The target is the toxin CcdB.

Target sequence: MAQFDVYPNPLEELRATHPYVVQVQSHFLKRPVAVMAVPLAPLDNPQHATVLNPKLEVAGQAFVLETLAIGSFEPGELRSPLANLGQDAQAIWDALDYALHGY

Starting binder sequence: GEEREREIRRLLARFDAEIDAYERELEALANEELTPDERQVLNSLLTRIPIYKIVRAKGTDLEKALRRFSFQQAMIALFVENFFRARRERLAQ

Modelled complex:
Amino acid sequence: MAQFDVYPNPLEELRATHPYVVQVQSHFLKRPVAVMAVPLAPLDNPQHATVLNPKLEVAGQAFVLETLAIGSFEPGELRSPLANLGQDAQAIWDALDYALHGY
Amino acid sequence: GEEREREIRRLLARFDAEIDAYERELEALANEELTPDERQVLNSLLTRIPIYKIVRAKGTDLEKALRRFSFQQAMIALFVENFFRARRERLAQ
């Protein structure tokens, strides 16, 4: 598993509204007890994206990063990555900085 | 054992009560005049809390629940407390 890998949301109850999660845990931690990931919600109006909830694209479809919904998962829950958002790292970092350092 | 499970259930119930209290505090601000940044964060928190409750209601192994909801409760608490701290500091200026 690599930082910014995109997985199907392991929480089945959320898949209809948040089909994917983005793993944001650093590669630096080799055997983590828990992995931090952020859900993605479909973005139907591009004007709804913000610095806190930026627009990201997975397989040609637009999503918003639900930054404040960050959660922890056991590593074994995150399987079969289908994309990697490493090229969007700055937008993801900016969202996390906004959430943690303020506005 | 049975004592461990009771302790976990007490902790999870405490988290539930804290999340409910945060939700009430945030909802009390719905009609207040907020800066655009404050409105954005408030709206995001009011979306975040129902997500916690949906996942919490599913049920799962108690040890797994404790680890998951300890993290999620702590993050919500951090975001809510930071929001209120930032707002208090702005209003004091």
């Amino acid at each position: 598993m690599a930082q910014f890998d995109v997985y199907p949301n392991p929480l089945e109850e959320l898949r209809a509204t948040h089909p994917y999660v983005v793993q944001v845990q650093s590669h630096f931690l080799k055997r983590p007890v828990a992995v931090m990931a952020v859900p993605l919600a479909p973005l139907d109006n591009p004007q709804h994206a913000t610095v806190l909830n930026p627009k990201l694209e997975v397989a040609g479809q637009a999503f918003v990063l639900e930054t404040l919904a960050i959660g922890s998962f056991e590593p074994g829950e995150l399987r079969s990555p289908l994309a990697n958002l490493g090229q969007d790292a700055q937008a993801i970092w900016d969202a996390l900085d906004y959430a943690l350092h303020g506005y | 054992g049975e004592e461990r499970e009771r302790e976990i259930r007490r902790l999870l119930a405490r988290f539930d009560a804290e999340i409910d209290a945060y939700e009430r505090e945030l909802e009390a601000l719905a009609n207040e005049e907020l800066t655009p940044d404050e409105r954005q964060v408030l709206n995001s928190l009011l979306t975040r809390i129902p997500i916690y409750k949906i996942v919490r209601a599913k049920g799962t192994d108690l040890e797994k629940a404790l680890r998951r909801f300890s993290f999620q409760q702590a993050m919500i608490a951090l975001f809510v407390e930071n929001f209120f701290r930032a707002r208090r500091e702005r209003l004091a200026q």

All structures and effects on binding described here are computed predictions, not laboratory measurements.

The first trial changes binder Lys58 to Arg, on helix 2, and predicted binding is weaker than for the starting design. The lysine lies against target Glu13 and forms a salt bridge with it. Arginine keeps the positive charge, but the variant cannot be placed reliably on the target, so there are no new contacts to explain the loss. The starting design remains the running best.

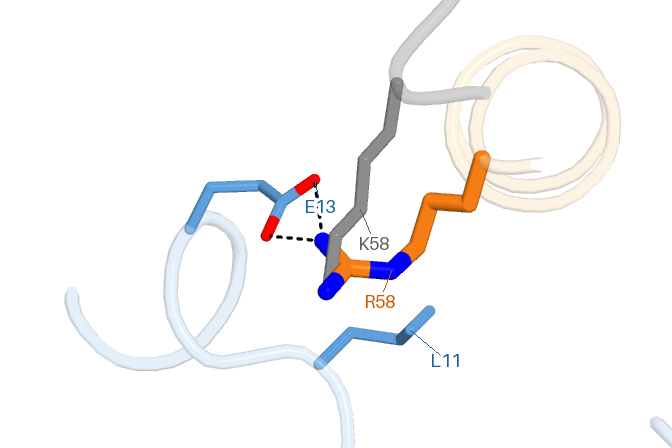
Binder Lys58 to Arg near target Leu11 and Glu13, with the old side chain gray, the new one orange and target residues blue. Each close-up shows one of several predicted models, with close polar atoms joined by dashes; some don't hold up in repeat predictions, and the text doesn't count them.

Changing Gln40 to Val, also on binder helix 2, makes predicted binding much stronger. Glutamine touches target Thr50 and Leu52, hydrogen bonding to the threonine and to the leucine backbone. Valine keeps the packing without those bonds, which suggests that a compact nonpolar group suits this spot better than a flexible amide. The gain comes even though binder Lys58 loses its salt bridge and binder Phe71 loses contact with target Met36. Val40 is carried forward.

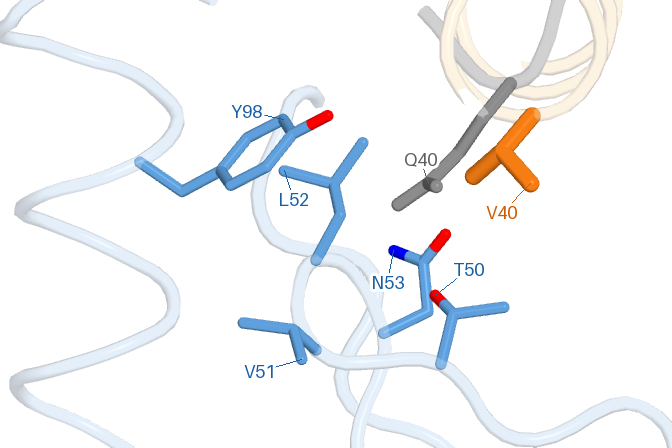
Binder Gln40 to Val, with target Thr50, Leu52, Asn53 and Tyr98.

With binder Ile54 to Asn, predicted binding is much weaker. The isoleucine, on helix 2, rests against target Glu13 and Leu14, whereas asparagine only grazes Glu13. A small polar side chain probably leaves the leucine poorly covered, and a new hydrogen bond from binder Ser44 to target Asn53 does not compensate.

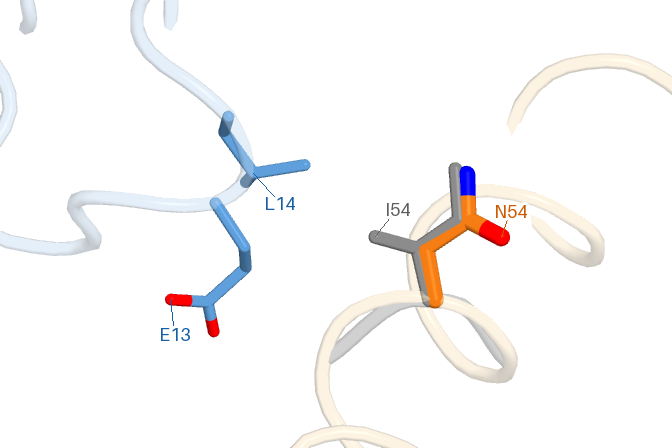
Binder Ile54 to Asn beside target Glu13 and Leu14.

The next trial combines Ile54 to Gln, Phe79 to Arg and Arg85 to Val in the binder, and predicted binding is far weaker. In the running best, Phe79 on helix 3 sits among target Leu68, Ile70 and Ala99, an unlikely home for a charge, while Ile54 covers target Leu14. The variant has no dependable bound arrangement, and the loss cannot be assigned to any one replacement.

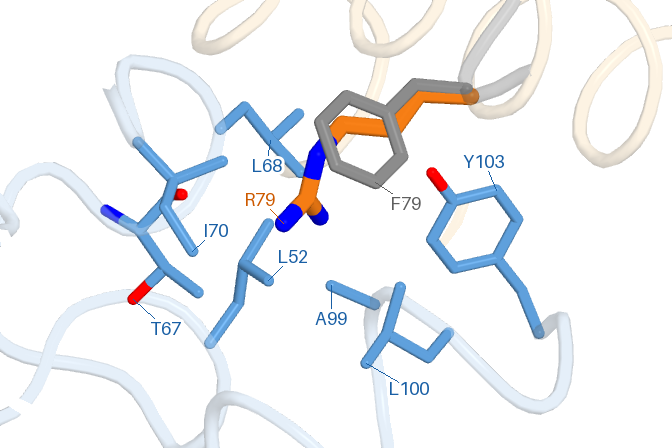
Binder Phe79 to Arg, laid onto the earlier design's pose, among target Leu68, Ile70, Ala99 and Tyr103.

Binder Asp37 to Val, on helix 2, gives weaker predicted binding. The aspartate only brushes target Tyr98. Valine instead meets target Tyr103, as does binder Ala86, while binder Asn82 loses contact with target Gly102. The added nonpolar packing looks reasonable, and the contacts do not clearly account for the result.

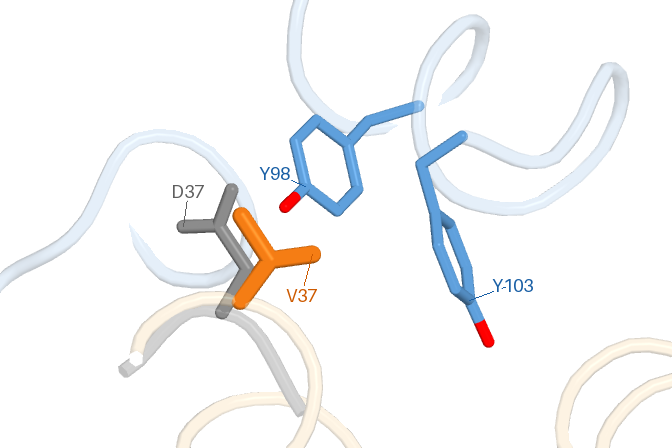
Binder Asp37 to Val near target Tyr98 and Tyr103.

Tried alone, Arg85 to Val on binder helix 3 leaves predicted binding much weaker. Arginine just reaches target Gly102; valine makes no lasting contact, and binder Asn82 comes away from that glycine too. A long polar side chain may help seat the helix against the target's C-terminus, although the loss is larger than so light a contact would suggest.

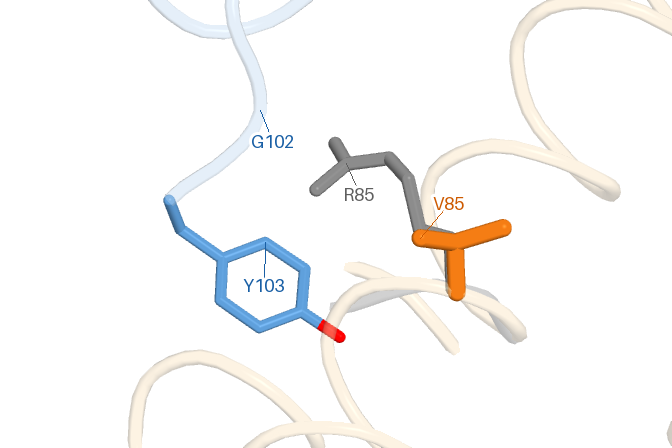
Binder Arg85 to Val, with target Gly102 and Tyr103.

When the binder changes Val41 to Ile, predicted binding is stronger. From helix 2, valine touches target Tyr103, and isoleucine reaches Tyr98 as well, so its extra carbon plausibly fills space beside the rings. Elsewhere, binder Arg85 gains a hydrogen bond to the target Gly102 backbone and binder Phe71 returns to target Met36, though binder Val40 loses target Leu52. This becomes the running best.

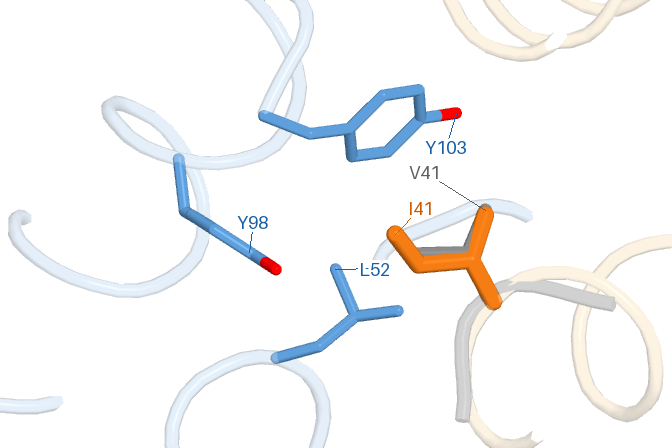
Binder Val41 to Ile among target Leu52, Tyr98 and Tyr103.

Changing binder Ile54 to Tyr makes predicted binding weaker. Tyrosine still lies against target Glu13 and Leu14, but the salt bridge from binder Lys64 to target Glu77 disappears. Taken with the asparagine result, this suggests a site that prefers a medium-sized aliphatic group, with a bulky ring perhaps shifting the neighboring helix.

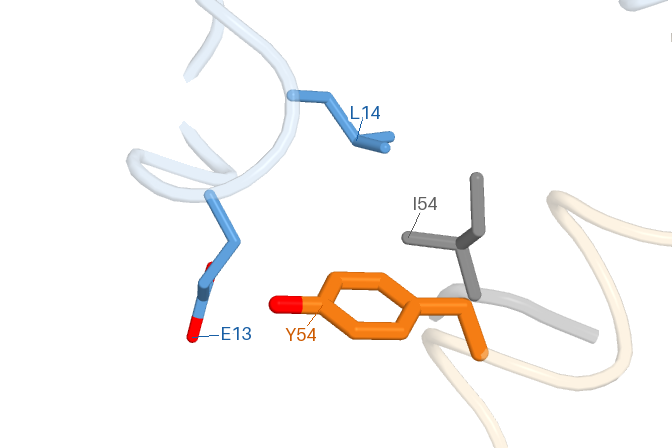
Binder Ile54 to Tyr beside target Glu13 and Leu14.

Together, the binder replacements Val40 to Leu, Lys58 to His and Lys64 to Asn give much weaker predicted binding. Leucine touches target Leu52 in addition to Thr50, and histidine stays against target Glu13. On helix 3, asparagine gives up the lysine's salt bridge to target Glu77, and binder Phe79 and Asn82 lose interactions with the target's C-terminus. The reduced positive charge is a reasonable suspect, but this trial does not isolate it.

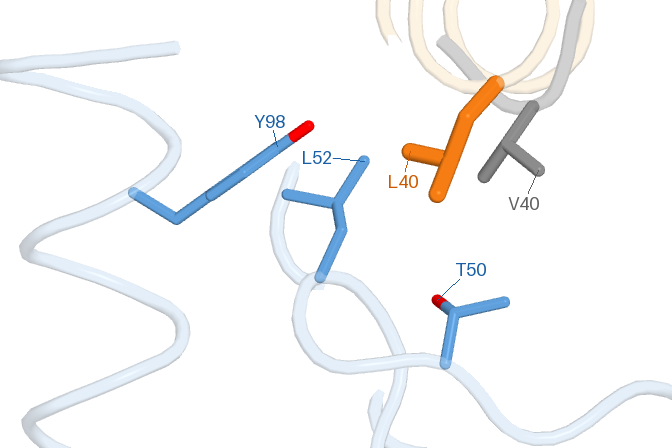
Binder Val40 to Leu, with target Thr50, Leu52 and Tyr98.

After Arg48 to Met on binder helix 2, predicted binding is essentially unchanged. Both side chains lie over target Leu68 and Ala69, but only arginine hydrogen bonds to the Leu68 backbone. That bond and the charge appear dispensable as long as the packing remains. The running best keeps Arg48.

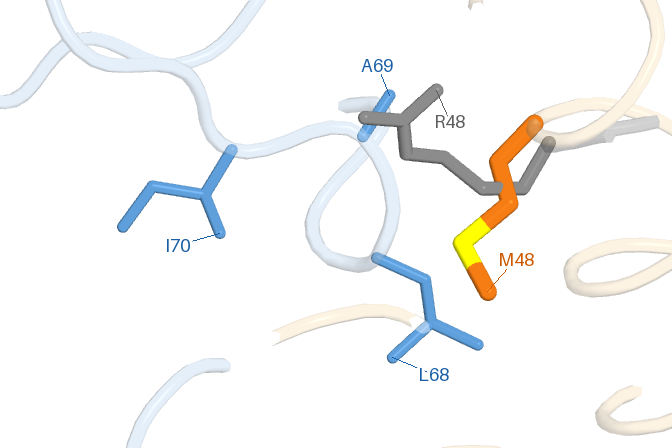
Binder Arg48 to Met next to target Leu68, Ala69 and Ile70.

A binder carrying Asp37 to Leu, Phe71 to Ala and Leu78 to Arg has far weaker predicted binding. The Phe71 ring on helix 3 normally covers target Met36, Gly71 and Ser72, a surface alanine is probably too small to span, and Arg78 would bring a charge near target Leu100. No trustworthy complex emerges, so these remain possible explanations for a joint effect.

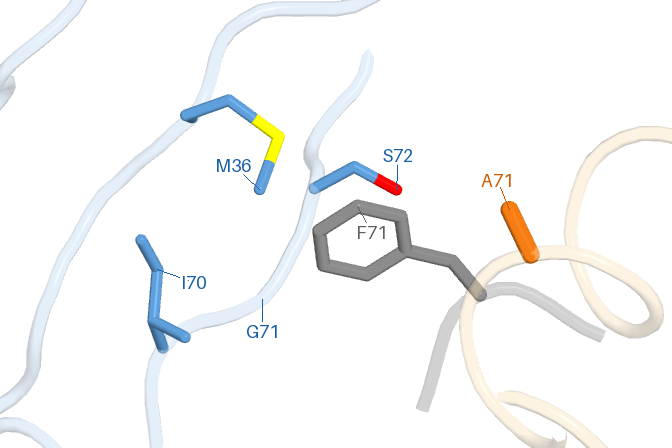
Binder Phe71 to Ala, with target Met36, Ile70, Gly71 and Ser72.

Binder Asp37 to Glu makes predicted binding much weaker. Either acid only skims target Tyr98, and no other contact changes, so the contacts offer no explanation. Preserving a charge evidently does not guarantee a neutral replacement.

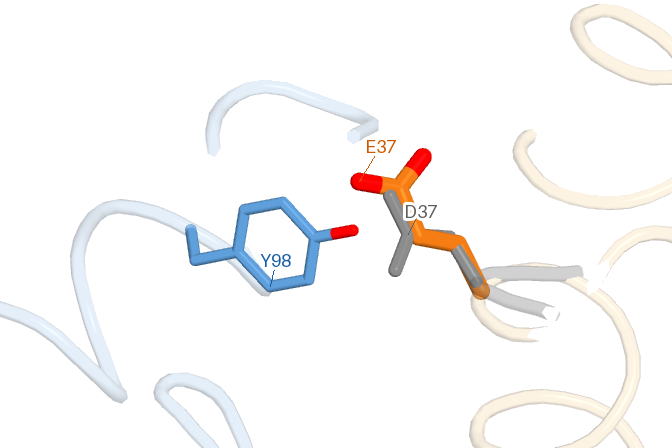
Binder Asp37 to Glu beside target Tyr98.

With Arg48 to Lys, Met75 to Val and Phe79 to Ala in the binder, predicted binding comes out far weaker. In the running best, Met75 and Phe79 sit a turn apart on helix 3 and both touch target Ile70, with the ring extending to target Leu68 and Ala99. Shrinking both probably hollows out this hydrophobic patch. The variant's placement is uncertain, however, and the individual effects cannot be separated.

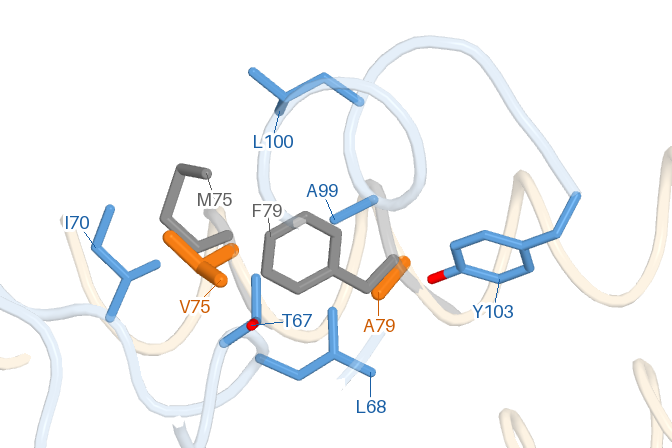
Binder Phe79 to Ala and Met75 to Val near target Leu68, Ile70, Ala99 and Leu100.

The replacement of binder Ile41 to Trp yields weaker predicted binding. Tryptophan keeps target Tyr98 and Tyr103, hydrogen bonds to Tyr98, and spreads onto target Leu52, Leu68, Ala99 and Gly102. Meanwhile, binder Phe79 and Arg85 lose their hydrogen bonds to the target's C-terminus, and binder Asn82 leaves target Tyr103. The large ring seems to make its contacts at the expense of helix 3.

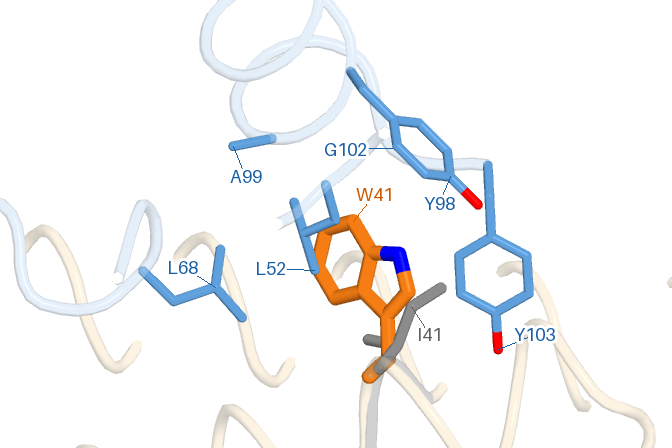
Binder Ile41 to Trp among target Leu52, Leu68, Tyr98 and Tyr103.

The next trial joins binder Leu11 to Glu, Arg48 to Ala and Pro50 to Gly, and predicted binding is stronger. Alanine still touches target Leu68 and Ala69, without arginine's hydrogen bond. Binder positions 11, on helix 1, and 50, on helix 2, have no persistent target contact before or after. Binder Ser44 now hydrogen bonds to target Asn53, binder Thr47 meets target Glu66, and binder Phe71 adds target Ile70. A smaller side chain or the removal of a helical proline might let helix 2 settle differently, but no single replacement can take the credit. All three enter the running best.

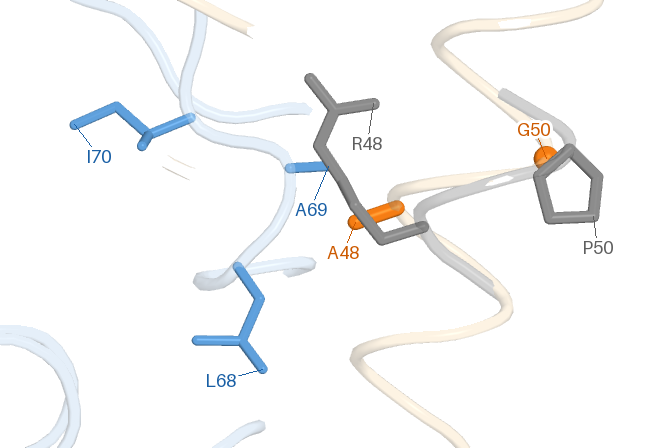
Binder Arg48 to Ala and Pro50 to Gly, with target Leu68, Ala69 and Ile70.

On binder helix 3, Phe83 to Val results in weaker predicted binding. Phenylalanine leans on target Tyr103, which the shorter valine apparently cannot reach. The effect seems to spread, since binder Ser44, Thr47 and Phe79 lose their links to target Asn53, Glu66 and Leu100, respectively.

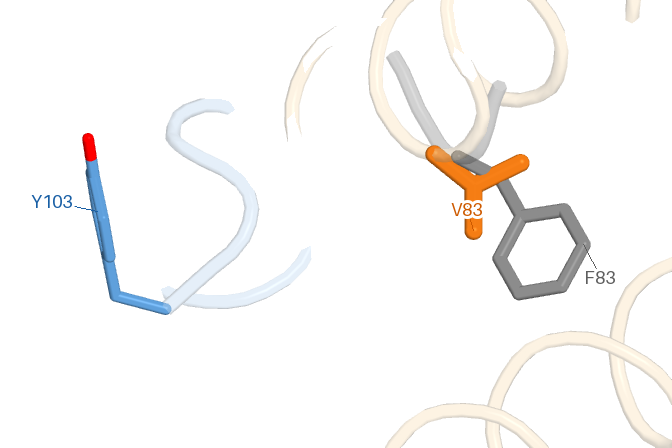
Binder Phe83 to Val beside target Tyr103.

Combining binder Ala48 to Met, Leu78 to Tyr and Phe83 to Leu also makes predicted binding weaker. Methionine keeps alanine's partners, and tyrosine turns a glancing contact with target Leu100 into packing and a hydrogen bond to its backbone. Leu83, however, hardly reaches target Tyr103, binder Thr47 leaves target Glu66, and binder Phe71 loses target Met36 and Ile70. A cost for removing the ring at position 83 would agree with the preceding trial, though the other replacements may contribute.

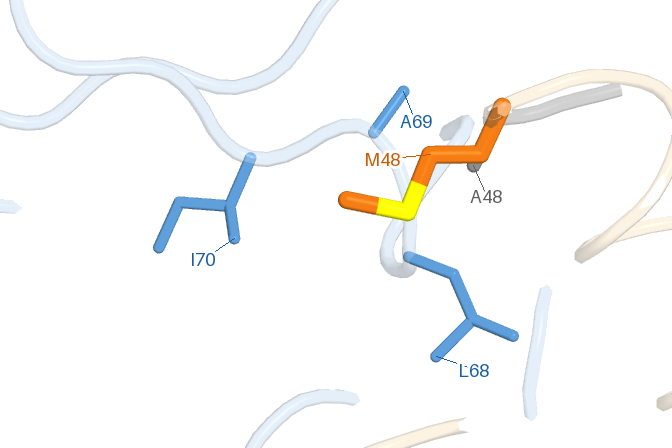
Binder Ala48 to Met next to target Leu68, Ala69 and Ile70.

For binder Phe79 to Met, predicted binding is much weaker. The ring spans target Leu68, Ile70, Ala99 and Leu100, and the residue has a backbone hydrogen bond with target Tyr103. Methionine retains only Leu68, and binder Arg85 loses its bond to target Gly102. Hydrophobicity alone seems insufficient here; the site probably needs the breadth and rigidity of the ring.

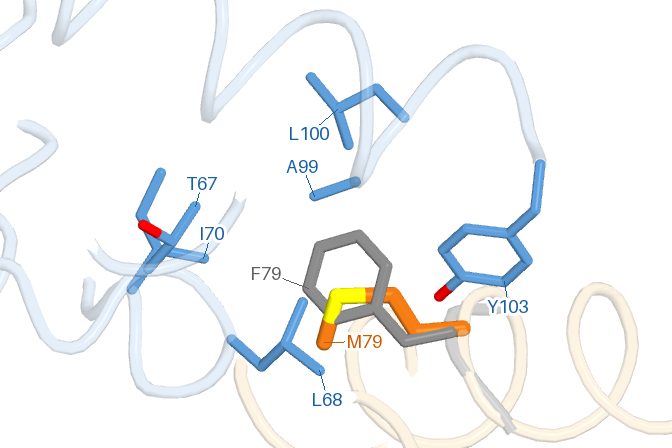
Binder Phe79 to Met among target Leu68, Ile70, Ala99, Leu100 and Tyr103.

Changing Val55 to Ile on binder helix 2 leaves predicted binding about the same. Both residues rest on target Leu11 and Leu14, so the extra carbon seems tolerated without adding much. A new hydrogen bond from binder Arg68 to the target Ser72 backbone brings no clear benefit, and Val55 stays.

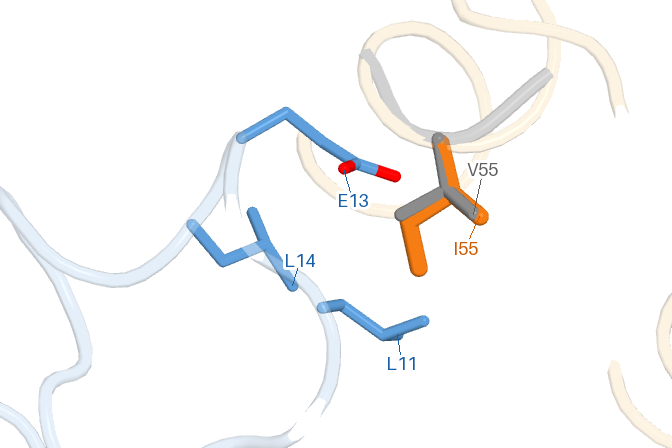
Binder Val55 to Ile near target Leu11, Glu13 and Leu14.

The best design overall carries Leu11 to Glu, Gln40 to Val, Val41 to Ile, Arg48 to Ala and Pro50 to Gly. Its predicted binding is much stronger than that of the starting design, and its interface is modelled with confidence.

Final binder sequence: GEEREREIRRELARFDAEIDAYERELEALANEELTPDERVILNSLLTAIGIYKIVRAKGTDLEKALRRFSFQQAMIALFVENFFRARRERLAQ

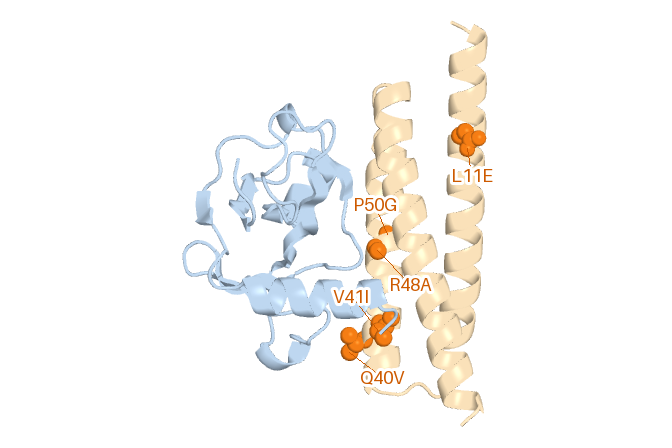
The whole final complex, with the target pale blue, the binder pale orange and side chains that differ from the start as orange spheres.

Against CcdB, the predictions favor a largely nonpolar face built from two binder helices. Helix 3 supplies the large side chains: phenylalanine at 79 for the patch formed by target Leu68, Ile70, Ala99 and Leu100, and another at 83 for target Tyr103. Binder Phe71 and Met75 extend this surface around target Ile70, though neither is tested alone. Helix 2 does best with smaller aliphatic groups: valine at 40 against target Thr50, isoleucine at 41 against target Tyr98 and Tyr103, and isoleucine at 54 with valine or isoleucine at 55 over target Leu14. Binder position 48 can do without a charge or a hydrogen bond, and alanine serves there alongside Glu11 and Gly50.

Around that face, the favored design keeps binder Lys64, Arg67 and Arg68 opposite target Glu74 and Glu77, and binder Arg85 at the backbone of target Gly102. It also keeps binder Asp37, for reasons the contacts leave unclear. The predictions argue against giving up the rings at binder positions 79 and 83, putting a polar or bulky group at 54, enlarging 41 to tryptophan, shortening 85 to valine, or assuming that like-charge replacements at 37 and 58 are harmless. They favor side chains that fit their own site while leaving neighboring contacts intact, especially those at the target's C-terminus.